# Designing a minibinder against a CarD-like protein

The target is a CarD-like/TRCF RNAP-interacting domain-containing protein from Bacillota.

Target sequence: MFDIGDRVVYPMHGAGIIEAIEEREVLGESHQYYVMNIPVGNMKVYIPLKNVNQLGIRGVISSEEVPQVLKILENESTLPALAWNRRYRANMDRIKSGDIYSVAEVVRSLSQRDREKGLSTGEKKMYDNAYQILVSELILAEGVQADEMSERIKGLLA

Starting binder sequence: MSEAEKLQALKERLERELMDLFHAAWREFRENGSKKADDLLVLIFILQVLVVQGTKPGVEFIARELEKVQQ

Folding the sequences together gives this model.
Amino acid sequence: MFDIGDRVVYPMHGAGIIEAIEEREVLGESHQYYVMNIPVGNMKVYIPLKNVNQLGIRGVISSEEVPQVLKILENESTLPALAWNRRYRANMDRIKSGDIYSVAEVVRSLSQRDREKGLSTGEKKMYDNAYQILVSELILAEGVQADEMSERIKGLLA
Amino acid sequence: MSEAEKLQALKERLERELMDLFHAAWREFRENGSKKADDLLVLIFILQVLVVQGTKPGVEFIARELEKVQQ
């Protein structure tokens, strides 16, 4: 259970702040939802209360973990010699896991691929999504602005 | 492909389509704040839950309804 003001992560959408609990009727049934604002993009997200665990909703990481997450972005590795569909699926599974270290790895590896080979349209969308998720959690963990965090991330990926 | 693999592939397709629909609906909501766009956002989040937890008949039902909307 979460309260208004709590900082939470919705895998695939990112980290935000719970602003309200609303009751809404959809498809003939009334249920309660957390209303969450994701500051990156100022996006509104609805989370059904009864599905919190199924969706993998969790609290934002501590500020003490942020340096370890950012360290992932400094790694260099040989890009896997996998077919496009398998690389895409592996990266999508990492994002869906909701694990911020896995999301950082997606950002790192797609950034490296873009420099070396370029990204497909689908990979660009995936990169943008993973990047937004990463920034959204790290800014809430540290209490910093999105532009500041984005500059740090871009410096590490250079 | 096995039936389980077909179901997983369908879920992955629907997840991508629902994420695209979310971004379009959010753009419209941000631009004009309409009740219709807000209702669509809520529906999209419910559909995402149903895809995650859905059985084959339920997931196939969602796929058919989305195809009708997108024609």

All structures and binding effects described here are predicted by computation, not measured.

## Trial 1: W26L

Binder W26, in helix 1, rests against target M43, and the mutation replaces its large ring system with a branched leucine. The variant ranks far worse than the starting design, which remains the current lead. No reliable bound structure emerges, so the contacts cannot explain the drop. Hydrophobic character alone appears insufficient here.

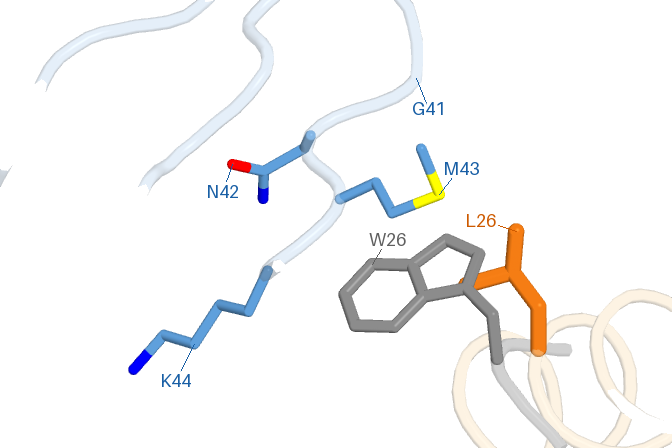
W26L is shown with the old side chain in gray, the new one in orange, and target G41, N42, M43 and K44 in blue. Here and below, any dashes link polar atoms that lie close in one sampled model; a bond that most other predictions lack is treated as absent in the text.

## Trial 2: L41E

In helix 2, binder L41 lies against target Y46. With glutamate in its place, predicted binding is far weaker, and the binder cannot be placed with confidence. A likely cause is the cost of stripping water from a charged group to seat it against an aromatic ring.

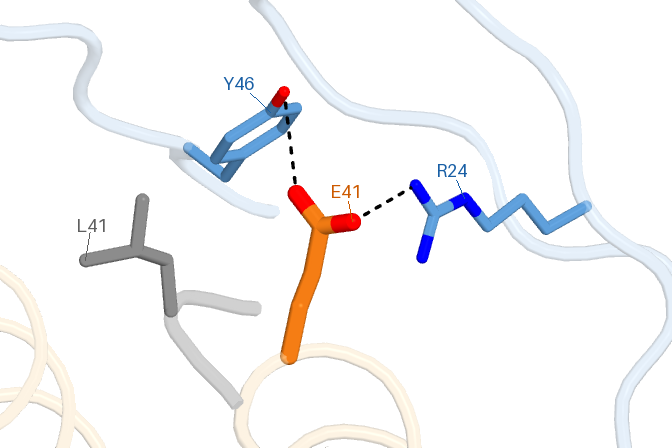
L41E is shown with target R24 and Y46.

## Trial 3: L41M

The same binder leucine, beside target Y46, now becomes methionine. Predicted affinity is about unchanged, and the current lead keeps leucine. M41 leans on target K44 instead, while binder D38 gains packing against target Y46 and binder L43 against target V26. The flexible, nonpolar chain seems to rearrange the contacts without net benefit.

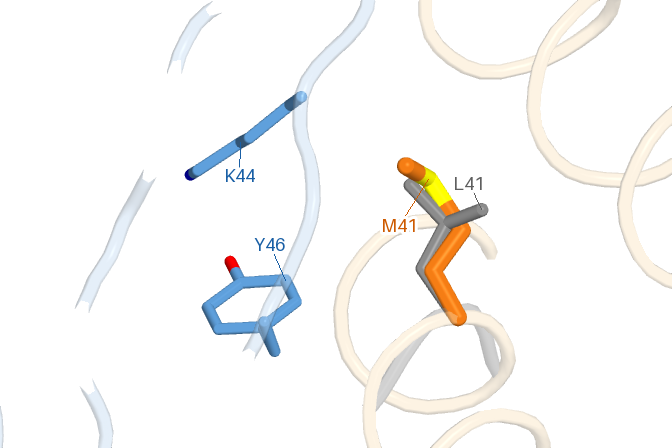
L41M is shown with target K44 and Y46.

## Trial 4: V49T

Binder V49, in helix 2, touches target P48, N51 and L55. Threonine keeps its branched shape but exchanges a methyl for a hydroxyl. The variant ranks about the same and is not adopted. T49 retains target N51 and L55 but loses P48, and binder V52 now meets target L55. This partly polar patch probably tolerates either side chain.

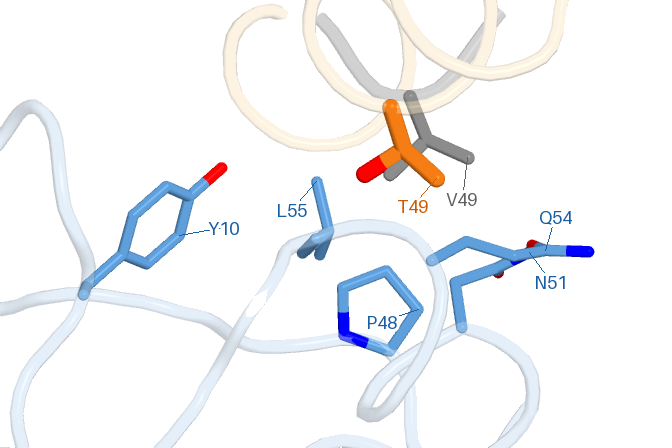
V49T appears among target Y10, P48, N51, Q54 and L55.

## Trial 5: L43W

Tryptophan replaces binder L43, a helix 2 residue in contact with target L27. Predicted affinity falls sharply. There is no trustworthy model of the complex, but the bulky ring may fit poorly against a target loop that accommodates leucine.

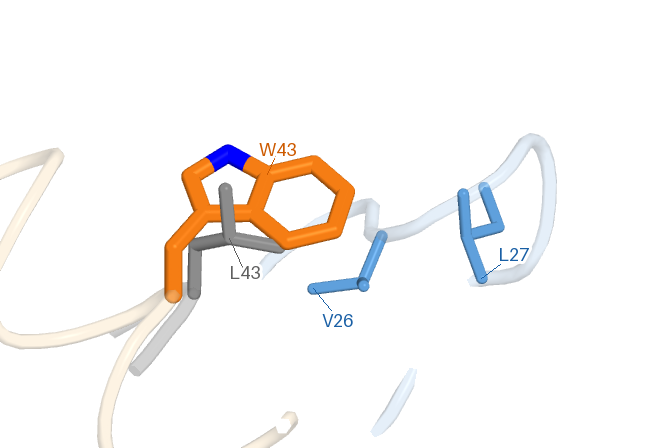
L43W is shown beside target V26 and L27.

## Trial 6: W26A

Binder W26, which lies on target M43, is cut back to alanine. Predicted binding is stronger, and this variant becomes the current lead. A26 only grazes target M43, but binder F22 gains contact with target V45, and binder D38 settles against target Y46.

Removing bulk may let the neighbouring residues sit closer to the target. Leucine's poor showing at this position suggests that shape matters too: its branched chain may obstruct that approach without offering tryptophan's flat surface.

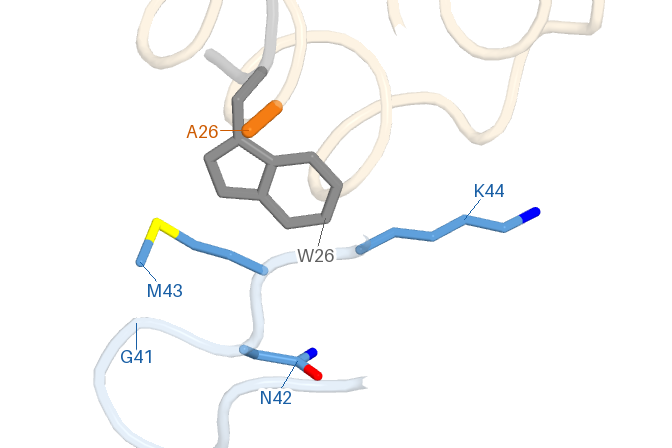
W26A is shown with target G41, N42, M43 and K44.

## Trial 7: D39E

Binder D39, in helix 2, forms a salt bridge with target R24. Glutamate preserves the charge and adds a methylene. The variant ranks far worse than the current lead, and its binding arrangement is uncertain. Salt bridges depend on distance and orientation as well as charge, so the longer chain may misplace the carboxylate.

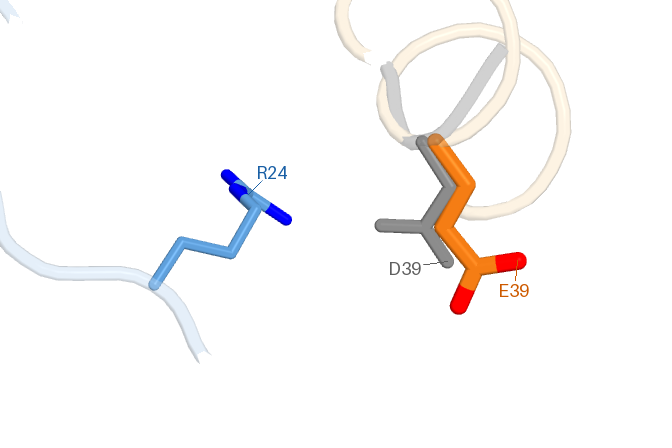
D39E is shown beside target R24.

## Trial 8: L41D

Aspartate takes the place of binder L41, next to target Y46. Predicted binding is much weaker, with no dependable placement of the binder. Both acidic residues have now fared badly here, which suggests that the problem is negative charge at a nonpolar contact more than chain length.

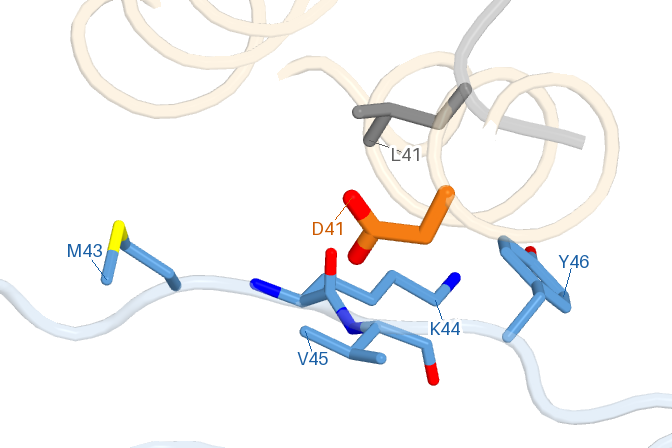
L41D, laid onto the earlier design's pose, is shown with target M43, K44, V45 and Y46.

## Trial 9: I46E

Binder I46, in helix 2, sits against target V26 and Y33 and is changed to glutamate. Predicted affinity rises, and the current lead becomes W26A/I46E. E46 still touches target V26 and adds a hydrogen bond to target Y33. Glutamate probably suits this mixed surface because its methylenes preserve some nonpolar contact while its tip accepts a bond from the tyrosine hydroxyl.

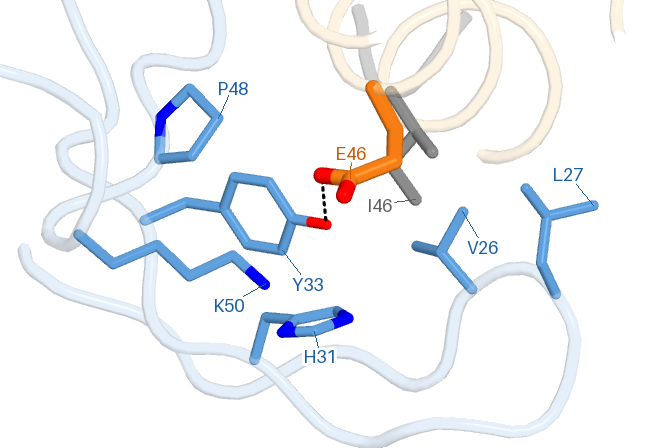
I46E appears among target V26, L27, H31, Y33, P48 and K50.

## Trial 10: L41M

Methionine again replaces binder L41 against target Y46, this time alongside W26A/I46E. The variant ranks far worse. M41 makes only glancing contact with target K44. In helix 1, binder D20 loses its salt bridge to target K125, binder F22 its contact with target V45, and binder R30 its hydrogen bond to the backbone of target G41.

These scattered losses suggest that the whole binder shifts. The same mutation is neutral in the starting design, so its effect appears to depend on the surrounding sequence.

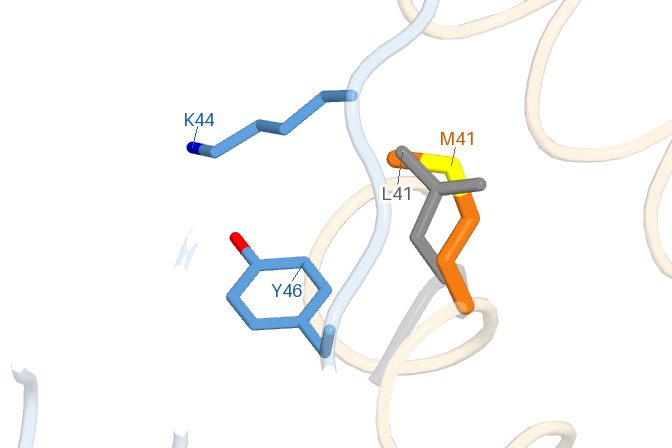
L41M is shown beside target K44 and Y46.

## Trial 11: R30Y

Binder R30, in helix 1, donates a hydrogen bond to the backbone of target G41 and lies along target N42. With tyrosine here, predicted affinity falls steeply. Y30 keeps the N42 contact but lacks the hydrogen bond, and binder V49 parts from target P48. The rigid ring probably cannot present a donor to this loop as flexible arginine does.

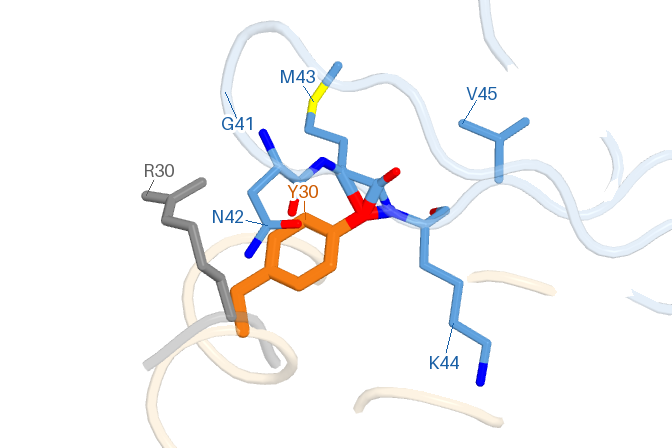
R30Y is shown with target residues G41 through V45.

## Trial 12: L43K

Binder L43, the partner of target L27, becomes lysine. Predicted binding is far weaker. K43 loses that contact and merely brushes target V26. Taken with L43W, this suggests that the site needs a side chain both nonpolar and moderate in size.

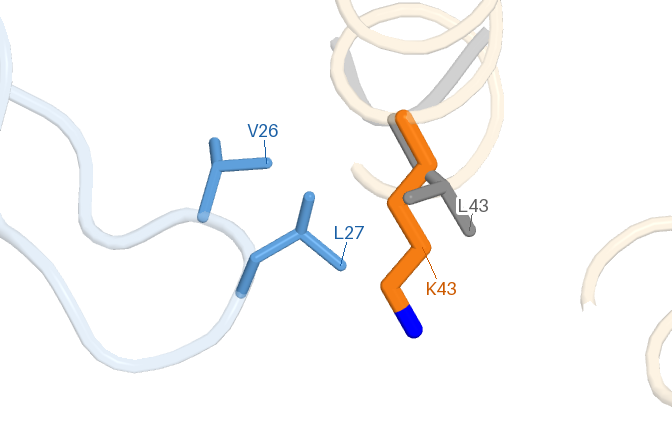
L43K is shown with target V26 and L27.

## Trial 13: F45A

Binder F45, in helix 2, reaches target Y10, H13, V45 and Y46, and mutation to alanine removes its ring. The variant ranks better, making W26A/F45A/I46E the current lead.

A45 touches only target Y46. Elsewhere, binder L41 gains packing against target K44 and binder E15 against target K96, although binder K11 also comes near the like charge of K96. As at binder position 26, a small residue may allow the helices to seat better. A side chain with many neighbours is not necessarily helping.

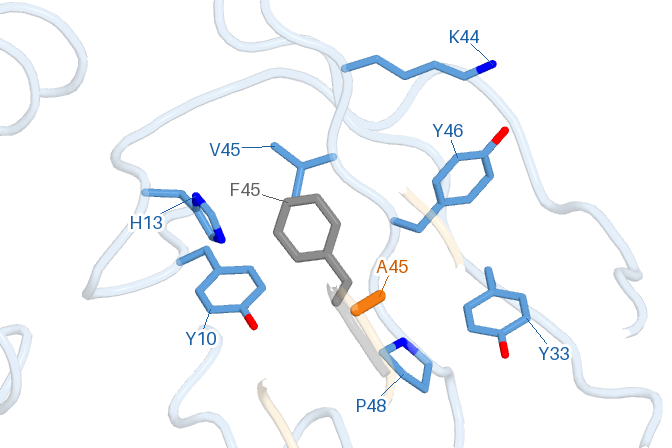
F45A appears among target Y10, H13, Y33, K44, V45, Y46 and P48.

## Trial 14: E46M

In the current lead, binder E46 lies against target V26 and Y33 and hydrogen-bonds to the latter. When methionine replaces it, predicted affinity falls. M46 contacts target V26 and H31 but leaves Y33. At target K96, both the packing from binder E15 and the close approach of binder K11 disappear. Glutamate has now outranked both isoleucine and methionine, which supports a role for its hydrogen bond.

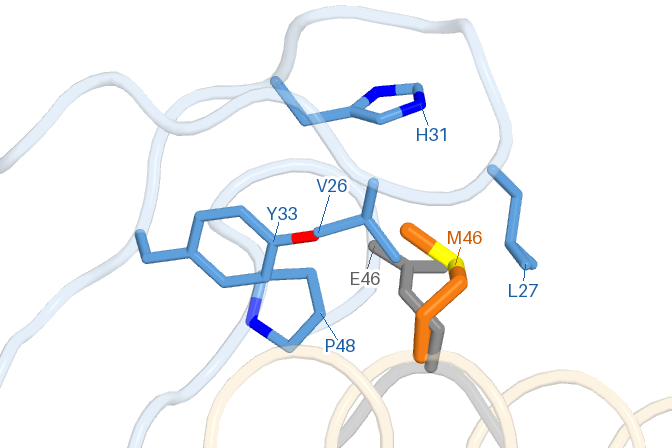
E46M is shown with target V26, L27, H31, Y33 and P48.

## Trial 15: F29Y

Binder F29, in helix 1, rests on target K44, and tyrosine adds a hydroxyl to its ring. Predicted binding is essentially unchanged, so the current lead keeps phenylalanine. Y29 holds the same contact and adds a hydrogen bond to that lysine. The bond may simply replace ones that both groups would otherwise make with water.

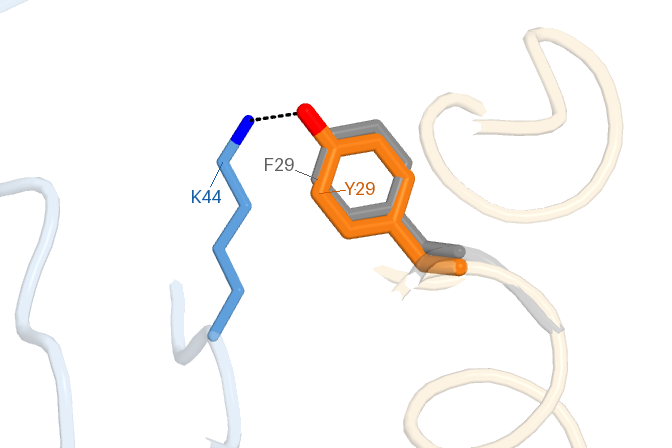
F29Y is shown beside target K44.

## Trial 16: Q48P

Proline replaces binder Q48, which hydrogen-bonds from helix 2 to target Y10 and H13. The variant ranks worse. P48 loses those bonds and only skims target Y10 and L55.

Other contacts rearrange: binder A45 meets target Y33, binder E46 forms a salt bridge with target K50, and binder V49 reaches target Q54. Binder L41 and E15 lose their packing against target K44 and K96, respectively, and binder K11 is no longer near K96. The missing hydrogen bonds and proline's tendency to distort a helix may both contribute.

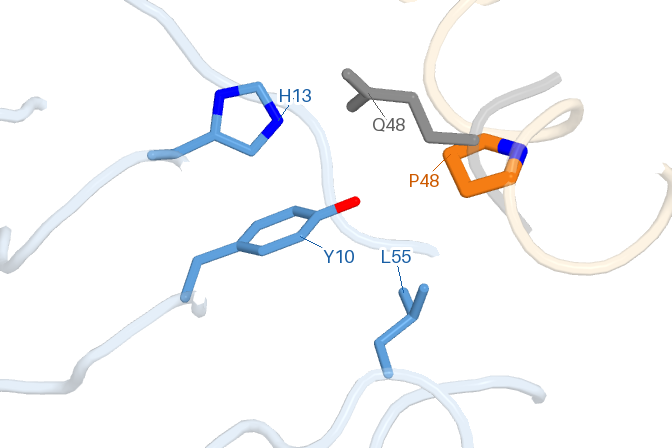
Q48P is shown with target Y10, H13 and L55.

## Trial 17: F22I

Binder F22, in helix 1, fits against target H13, M43 and V45. With isoleucine, predicted binding is weaker. I22 keeps target H13 and M43 but misses V45. Also lost are the packing of binder E15 against target K96, that of binder V52 against target L55, and the hydrogen bond from binder Q53 to target Q54. The aromatic ring's longer reach probably helps hold the binder in position.

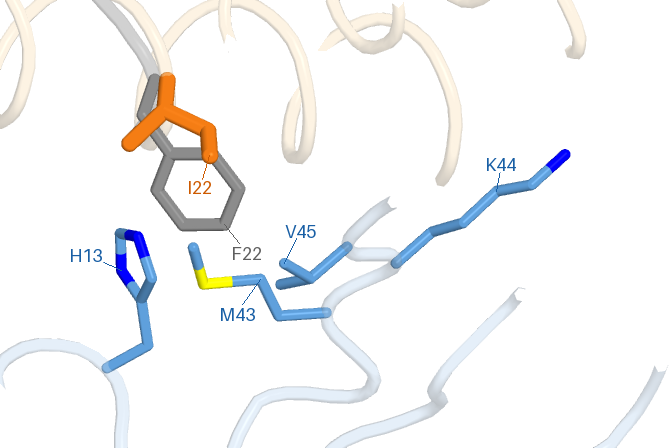
F22I is shown with target H13, M43, K44 and V45.

## The final design

The best design of the series is W26A/F45A/I46E. It ranks far better than the start, and its interface is predicted with confidence.

Final binder sequence: MSEAEKLQALKERLERELMDLFHAAAREFRENGSKKADDLLVLIAELQVLVVQGTKPGVEFIARELEKVQQ

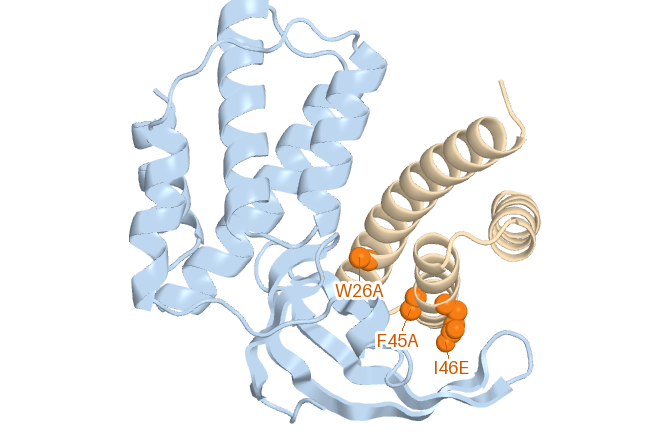
The whole final complex is shown with the target in pale blue, the binder in pale orange, and the side chains of W26A/F45A/I46E as orange spheres.

## What this target wants from a binder

The predictions favor an interface carried by binder helices 1 and 2, with nonpolar side chains of well-matched size. These include an aromatic ring at position 22 against target H13, M43 and V45, leucine at 41 against target K44 and Y46, and leucine at 43 against target V26 and L27. At binder positions 26 and 45, alanine is preferred to the large aromatics.

The favored polar residues are arginine at binder position 30 for the backbone of target G41, aspartate at 39 for target R24, glutamate at 46 for target Y33, and glutamine at 48 for target Y10 and H13. Binder E12, E15, D20 and D38 also form modelled salt bridges with basic target residues, though no trial tests them. Tyrosine at binder position 29 and threonine at 49 are tolerated without clear gain.

In the binder, the predictions argue against acids at 41, tryptophan or lysine at 43, leucine at 26, tyrosine at 30, isoleucine at 22, nonpolar replacements for E46 and proline at 48. Even conservative mutations call for care: D39E sharply lowers predicted affinity, as does L41M once W26A/I46E is in place.